Designing an antibody Fv against the plasmid stabilization protein ParE from Desulfomicrobium

Target sequence: MLSIKWTPPARQDILEAAKHALEEDPAKAAKLAATIFKAVEQLALFPGSAPPGRIEGTRQLNLPKLPFVIVYKIGFTELHILRILHNSRHPGHQNVP

Starting heavy and light chains, each numbered sequentially: VH: QVQLQQSRAELARPGASVKMSCKASGYTFTNYFIQWVKQRPGQALEWIGYIYPSDGYTKNNQKFKDKATLTADKSSSTAYMQLSSLTSDDSAVYYCARSFSHNDYWGQGTTLTVSS VL: DIVLTQSPAILSVTPGDSVSLSCRASQSIMIFLHWYQQRSHESPRLLITYATTRASGIPSRFSGNGSGTDFTLNINSVETEDFGMYFCQQNLYMPATFGGGTKLEIK

In silico complex, binder last:
Amino acid sequence: MLSIKWTPPARQDILEAAKHALEEDPAKAAKLAATIFKAVEQLALFPGSAPPGRIEGTRQLNLPKLPFVIVYKIGFTELHILRILHNSRHPGHQNVP
Amino acid sequence: QVQLQQSRAELARPGASVKMSCKASGYTFTNYFIQWVKQRPGQALEWIGYIYPSDGYTKNNQKFKDKATLTADKSSSTAYMQLSSLTSDDSAVYYCARSFSHNDYWGQGTTLTVSS
Amino acid sequence: DIVLTQSPAILSVTPGDSVSLSCRASQSIMIFLHWYQQRSHESPRLLITYATTRASGIPSRFSGNGSGTDFTLNINSVETEDFGMYFCQQNLYMPATFGGGTKLEIK
């Protein structure tokens, strides 16, 4: 299995999303985190499953049931999670690190 | 130690369905995807799909979307594959597998023979 | 789907010989190419992952190289337990696909 490396911005992104969801409902926060972590595990199985992003060398996975995009990069033996972006807050321009 | 133990060989008639099992032990069953692979004699291996046992999420190779149904039972740590509308082309050995970085874990295979 | 083409289909050798097996991908799969061994009536066994990294417990006589579209599995000084089928497999893109295999047999 590819080693998964979370960048500091990506860790902050998921923390902020989880805090917002927690304020609404603790179950929503847990479900959000679980869904994102499962999606990252799926990328570890098939790293090329998302289309190229706007920045050279990156890829973007749109989550089917959440308004979030995972921005990542395929390294030699590792998968770099660069950002977890909210679709409605960052249209078209949040595809950058 | 990680082990995937598959059900016994199956003999079936054309048009029937069979359901084979893959019992996992030696690890937390719900934390890893289980993949299924088909092998006909003298032919390349074919990836059928995978299941995530925690929530039952599946993804199938398009070739098998109407052929194979993947399920899992968390309480018994067992993954299942049901093959429907069997034809002679379904005669093969079927493997379940859990791949890991520098290791892989394969079941011993279940042989399916479809004959009239 | 990514097509993996293995050659030769059959390699007939004597124990002690060194051999190279080829796998070519229909488009770049970067380093996401894995090699499996399958002896008669056995499950596949992972030999090499990520084109070059030996799996746990695999003898050093097995090595892999390549990236992109051209990959090679080398077996230095074939031993009697090495006879069987060898498959390459890619997992960069879904669906995972396998090569047709190379049969390594005793001359």

Every structure and binding outcome here is a computed prediction, and none has been measured.

Does heavy-chain F100S bring any binding benefit? Yes, a predicted one. Phe100, in CDR-H3, makes no lasting contact with the target, whereas Ser100 forms a backbone-to-backbone hydrogen bond with target Met1. The smaller side chain probably lets the loop settle against the target's N-terminus. This variant becomes the current lead.

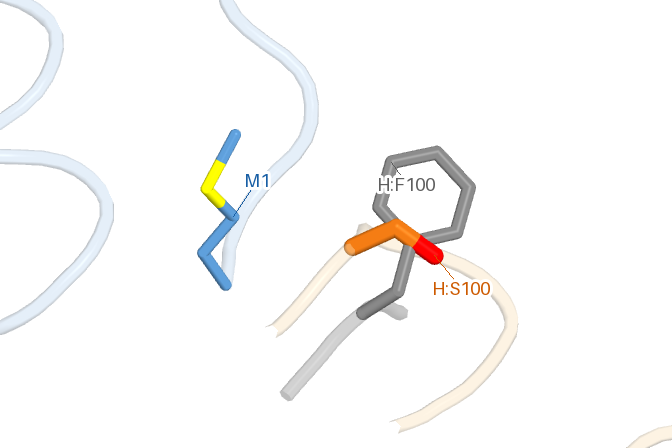
Heavy-chain F100S beside target Met1, with the old side chain gray, the new one orange and target residues blue. In every panel, a dashed line is a polar contact in that particular model; the text counts only contacts that most of the models share.

What is the effect of heavy-chain Y32H on predicted binding? Positive. In CDR-H1, Tyr32 has no consistent partner, but His32 hydrogen-bonds to Glu41 on a target helix. The compact, polar ring seems better placed to meet that carboxylate. Elsewhere, heavy-chain Tyr57 gains a hydrogen bond to target Gln42, heavy-chain Ser101 meets target Ser3, and light-chain Tyr50 meets target Thr77. The edit is kept.

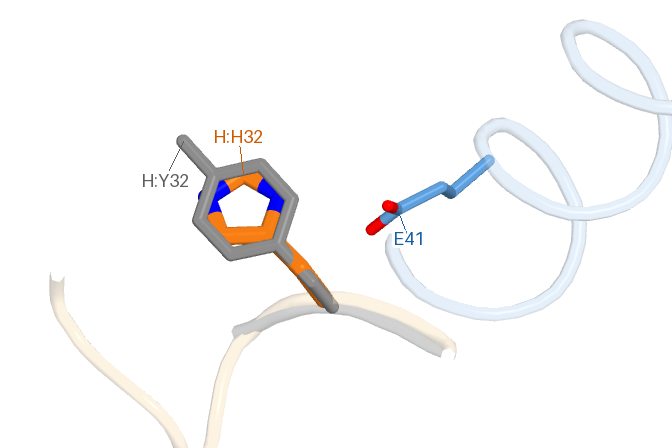
Heavy-chain Y32H with target Glu41.

Following heavy-chain Y57D, how does the binder compare with the current lead? It is predicted to bind comparably. Tyr57, in CDR-H2, lies against target Lys38 and hydrogen-bonds to Gln42. Asp57 trades that bond for a salt bridge to Lys38, while the recently gained contacts with target Ser3 and Thr77 disappear. Gains and losses apparently cancel, and Tyr57 stays.

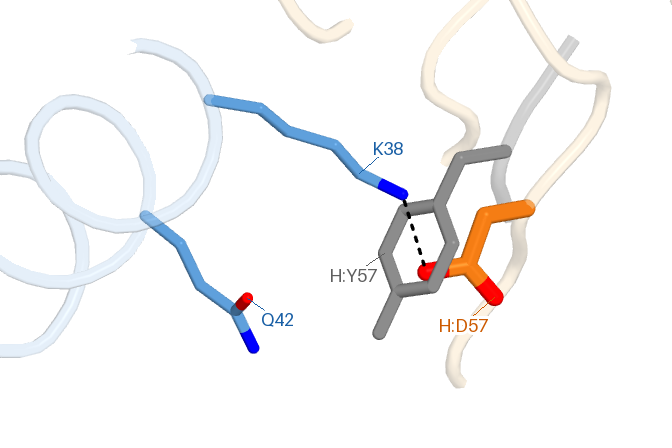
Heavy-chain Y57D with target Lys38 and Gln42.

Is heavy-chain D55E expected to enhance affinity, reduce it or leave it alone? The prediction is a sharp reduction. Asp55, in CDR-H2, forms a salt bridge with target Lys38, which Glu55 only grazes. Heavy-chain hydrogen bonds from His32 to target Glu41 and from Tyr50 to target Gln42 also vanish. The charge is unchanged, so the extra methylene probably misplaces the carboxylate. Asp55 remains.

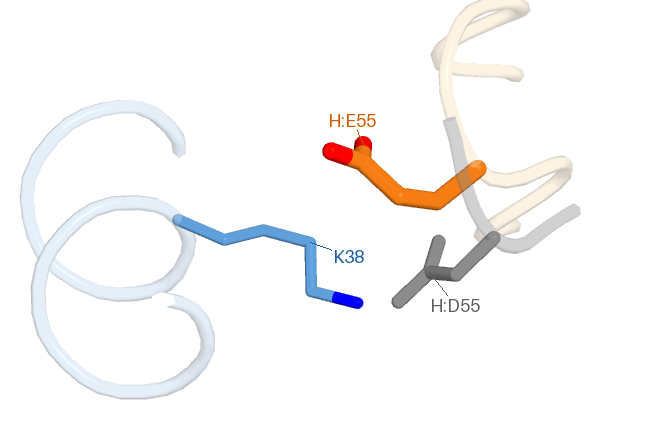
Heavy-chain D55E with target Lys38.

Is light-chain A96L favourable or unfavourable for binding? Strongly unfavourable, by prediction. Both side chains at this CDR-L3 position touch target Phe46, but with leucine the binder shifts. Heavy-chain Phe33 leaves target Lys38 and Glu41 for Phe46, and heavy-chain His32 switches from target Glu41 to Gln42. There seems to be too little room for leucine beside Phe46, and the edit is dropped.

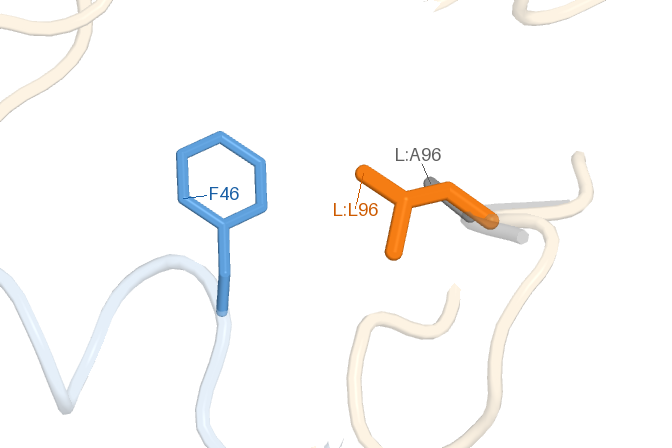
Light-chain A96L with target Phe46, the old binder overlaid on the new pose.

Does heavy-chain S100R leave binding intact? No, it impairs predicted binding. Arg100 gives up serine's backbone bond with target Met1 and forms a salt bridge with Glu41. Heavy-chain His32 loses its own bond to that glutamate, and heavy-chain Tyr57 its bond to target Gln42. The new charge pair apparently costs more than it brings, so Ser100 stays.

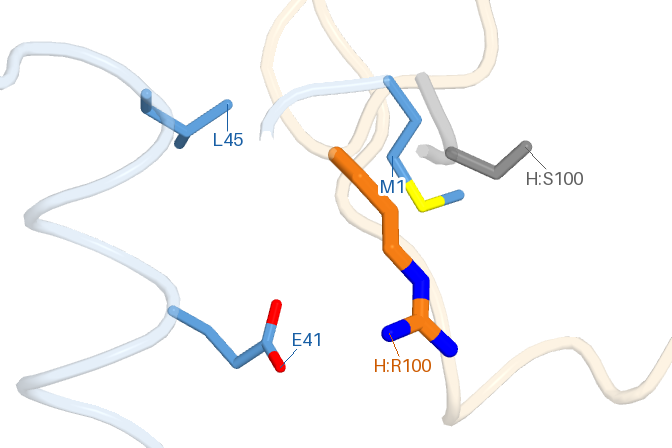
Heavy-chain S100R with target Met1, Glu41 and Leu45, the old binder overlaid on the new pose.

Is there any binding benefit from heavy-chain Y52K? None, as it is a predicted liability. Tyr52, in CDR-H2, rests against target Lys38, whereas Lys52 makes a salt bridge with Glu41. Again heavy-chain His32 loses Glu41, and heavy-chain Phe33 loses both Lys38 and Glu41. A long cationic side chain seems to displace the rings that suit this helix. Tyr52 is retained.

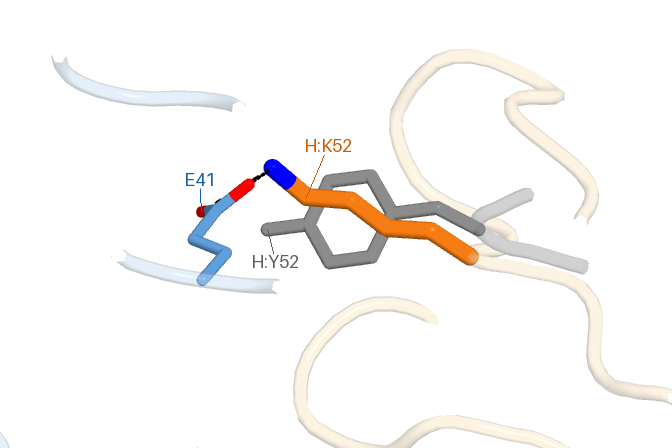
Heavy-chain Y52K with target Glu41, the old binder overlaid on the new pose.

What is the modelled effect of light-chain M94P on binding? Positive. Methionine and proline both pack against target Phe46 from CDR-L3, and light-chain Leu92 and Tyr93 actually lose packing on target Pro47 and Gly48, respectively. The contacts do not explain the gain, though proline may stiffen the loop in a useful shape. This variant becomes the current lead.

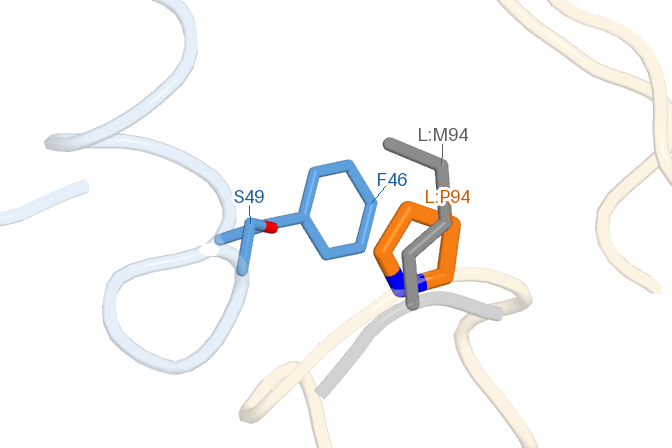
Light-chain M94P with target Phe46 and Ser49.

With heavy-chain S100F, how does the binder compare with the current lead? It is predicted to bind far worse. Restoring phenylalanine removes the backbone bond with target Met1, and the ring again finds no stable partner. Contacts with target Ser3 and Thr77 go too, as does heavy-chain Tyr50's bond to target Gln42. Serine, which stays, has now outperformed both phenylalanine and arginine, suggesting that small size matters here.

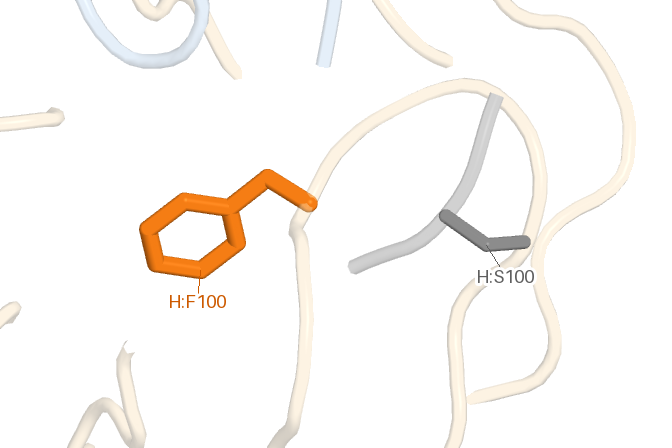
Heavy-chain S100F, the old binder overlaid on the new pose, with no target residue near enough to draw.

Would you class light-chain Y50F as affinity-enhancing, affinity-reducing or affinity-neutral? It is predicted to be neutral. Tyr50, in CDR-L2, hydrogen-bonds to the backbone of target Met1 and Leu2 and packs against Leu2 and Thr77. Phenylalanine keeps only the packing, so the ring appears to matter more than the hydroxyl. The current lead is unchanged.

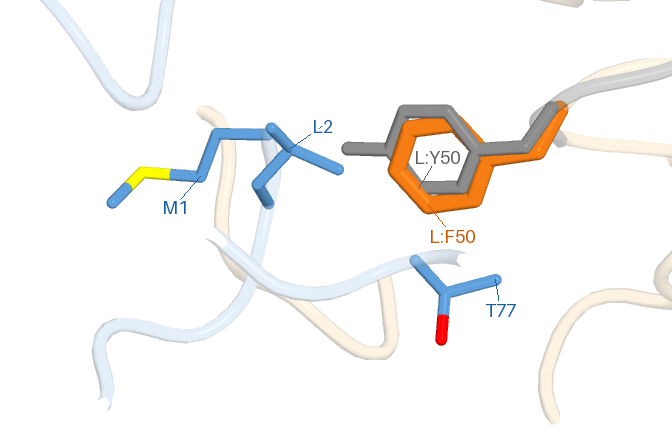
Light-chain Y50F with target Met1, Leu2 and Thr77.

Is heavy-chain Y57L + light-chain Y93L favourable or unfavourable? The pair is predicted to be very unfavourable for binding. Heavy-chain Leu57 still touches target Lys38 but cannot hydrogen-bond to Gln42, and heavy-chain Phe33 loses its Lys38 packing and a backbone hydrogen bond involving target Glu41. In CDR-L3, Leu93 packs on target Gly48, which Tyr93 only brushes. Lost polar contacts may be responsible, but neither edit can be blamed alone. Both are discarded.

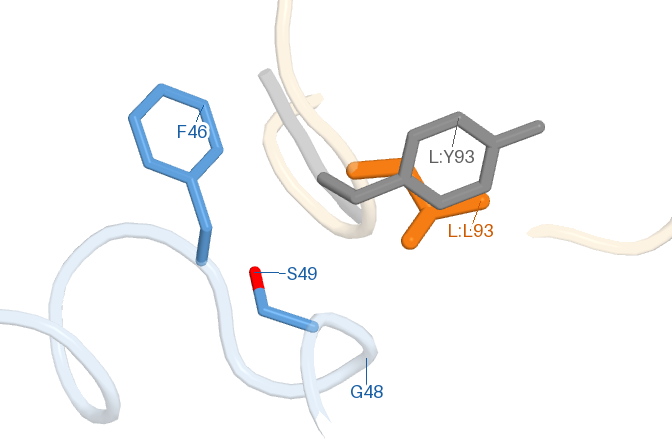
Light-chain Y93L with target Phe46, Gly48 and Ser49.

Does light-chain I31Y leave binding intact? Yes, predicted binding is essentially untouched. In CDR-L1, Tyr31 packs against target Phe76 as isoleucine does and adds a hydrogen bond to the backbone of Gly75. The site evidently has room for a larger residue, but the added bond brings no clear gain. The edit is not kept.

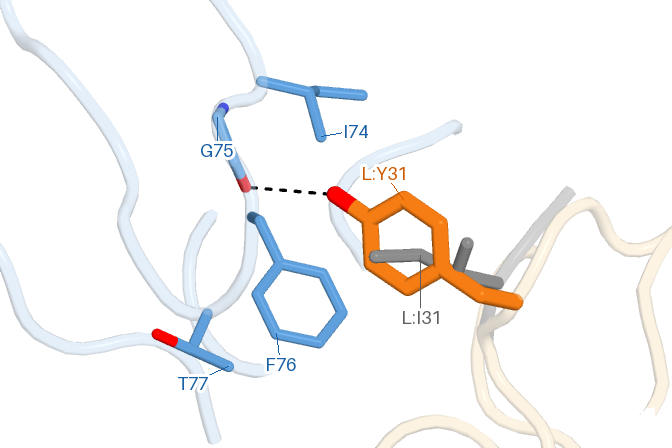
Light-chain I31Y with target Ile74, Gly75, Phe76 and Thr77.

Does any binding benefit come from light-chain I31N + F32I? Yes, a predicted benefit. Asn31 replaces packing on target Phe76 with a hydrogen bond to its backbone. Next door in CDR-L1, Phe32 touches target Leu2, Pro47 and Ile74, whereas Ile32 keeps only Pro47, and light-chain Met30 picks up Ile74. Smaller side chains may seat the loop better, though the credit cannot be divided between them. Both join the current lead.

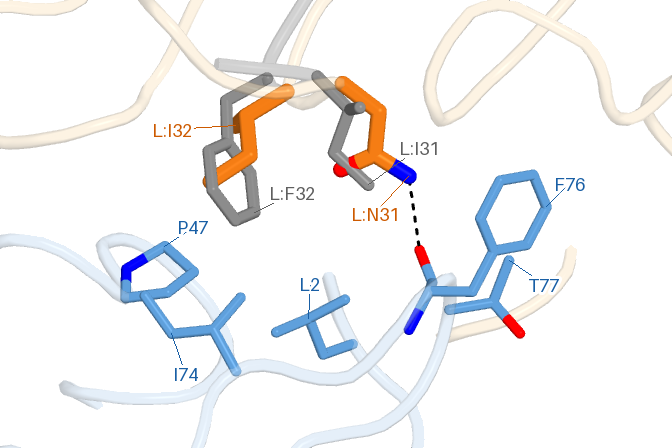
Light-chain I31N + F32I with target Leu2, Pro47, Ile74, Phe76 and Thr77.

What effect does light-chain L92Y have on predicted binding? Neutral. Like leucine, Tyr92 in CDR-L3 packs on target Gly48 and bonds to it backbone to backbone. Its added hydrogen bond to target Arg59 makes no clear difference, perhaps because water serves these polar groups about as well. Leu92 stays.

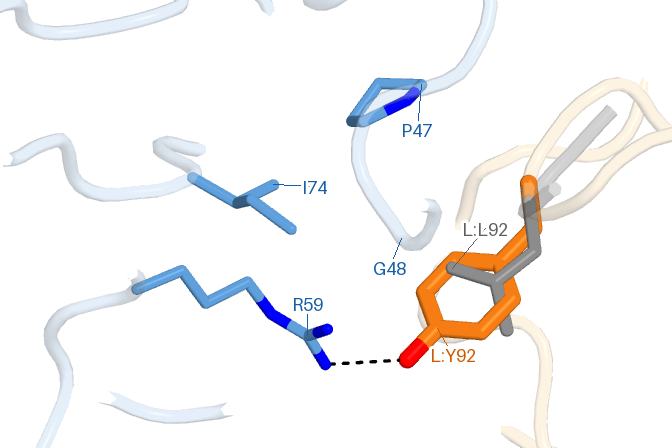
Light-chain L92Y with target Pro47, Gly48, Arg59 and Ile74.

After light-chain M30I, how does the binder compare with the current lead? Predicted binding is comparable. Met30, in CDR-L1, packs against target Ile74, which the shorter, branched isoleucine scarcely reaches, and heavy-chain His32 loses packing on target Glu41. Neither contact seems decisive, and the edit is not adopted.

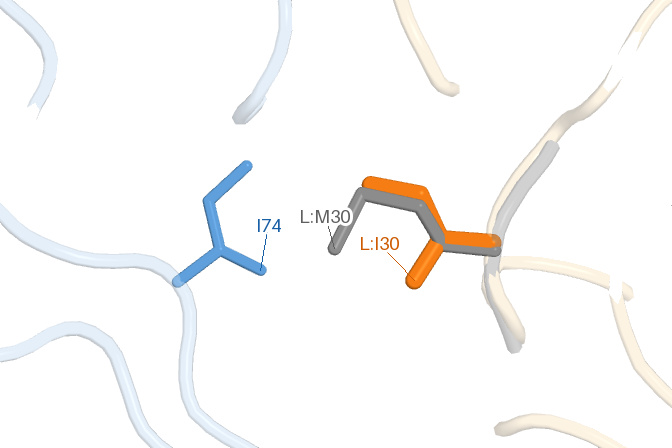
Light-chain M30I with target Ile74.

The best design overall carries heavy-chain Y32H + F100S and light-chain I31N + F32I + M94P. It is predicted to bind far better than the starting design, with a confidently modelled interface.

Final sequences: VH: QVQLQQSRAELARPGASVKMSCKASGYTFTNHFIQWVKQRPGQALEWIGYIYPSDGYTKNNQKFKDKATLTADKSSSTAYMQLSSLTSDDSAVYYCARSSSHNDYWGQGTTLTVSS VL: DIVLTQSPAILSVTPGDSVSLSCRASQSIMNILHWYQQRSHESPRLLITYATTRASGIPSRFSGNGSGTDFTLNINSVETEDFGMYFCQQNLYPPATFGGGTKLEIK

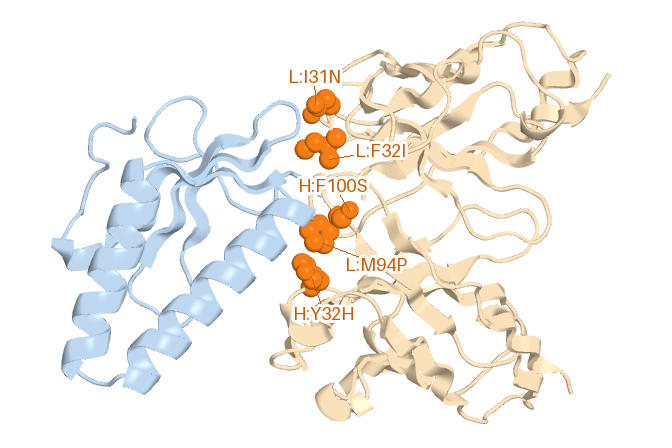
The final complex, with the target pale blue, the binder pale orange and the side chains that differ from the start as orange spheres.

So what does this target want from a binder? The predictions favour a snug, largely hydrophobic cradle for target Leu45 and Phe46, built from heavy-chain Phe33, Trp47 and Tyr50 and light-chain Asn91, Pro94 and a small Ala96. Along the target helix, they favour heavy-chain Asp55, a short acid, and the ring of Tyr52 at Lys38, with heavy-chain His32 bonding to Glu41. Heavy-chain position 57 accepts either tyrosine or aspartate.

The target's backbone offers further anchors: Met1 for a small heavy-chain Ser100, Gly48 for the main chain of light-chain residue 92, and Phe76 for light-chain Asn31, favoured together with Ile32. An aromatic ring at light-chain position 50 covers target Leu2 and Thr77, with or without a hydroxyl.

The predictions argue against bulk at heavy-chain 100 or light-chain 96, a longer acid at heavy-chain 55, and paired leucines at heavy-chain 57 and light-chain 93. They also discourage long cations that reach target Glu41 at the expense of its existing partners. Throughout, an extra hydrogen bond or salt bridge is no guarantee of better predicted binding.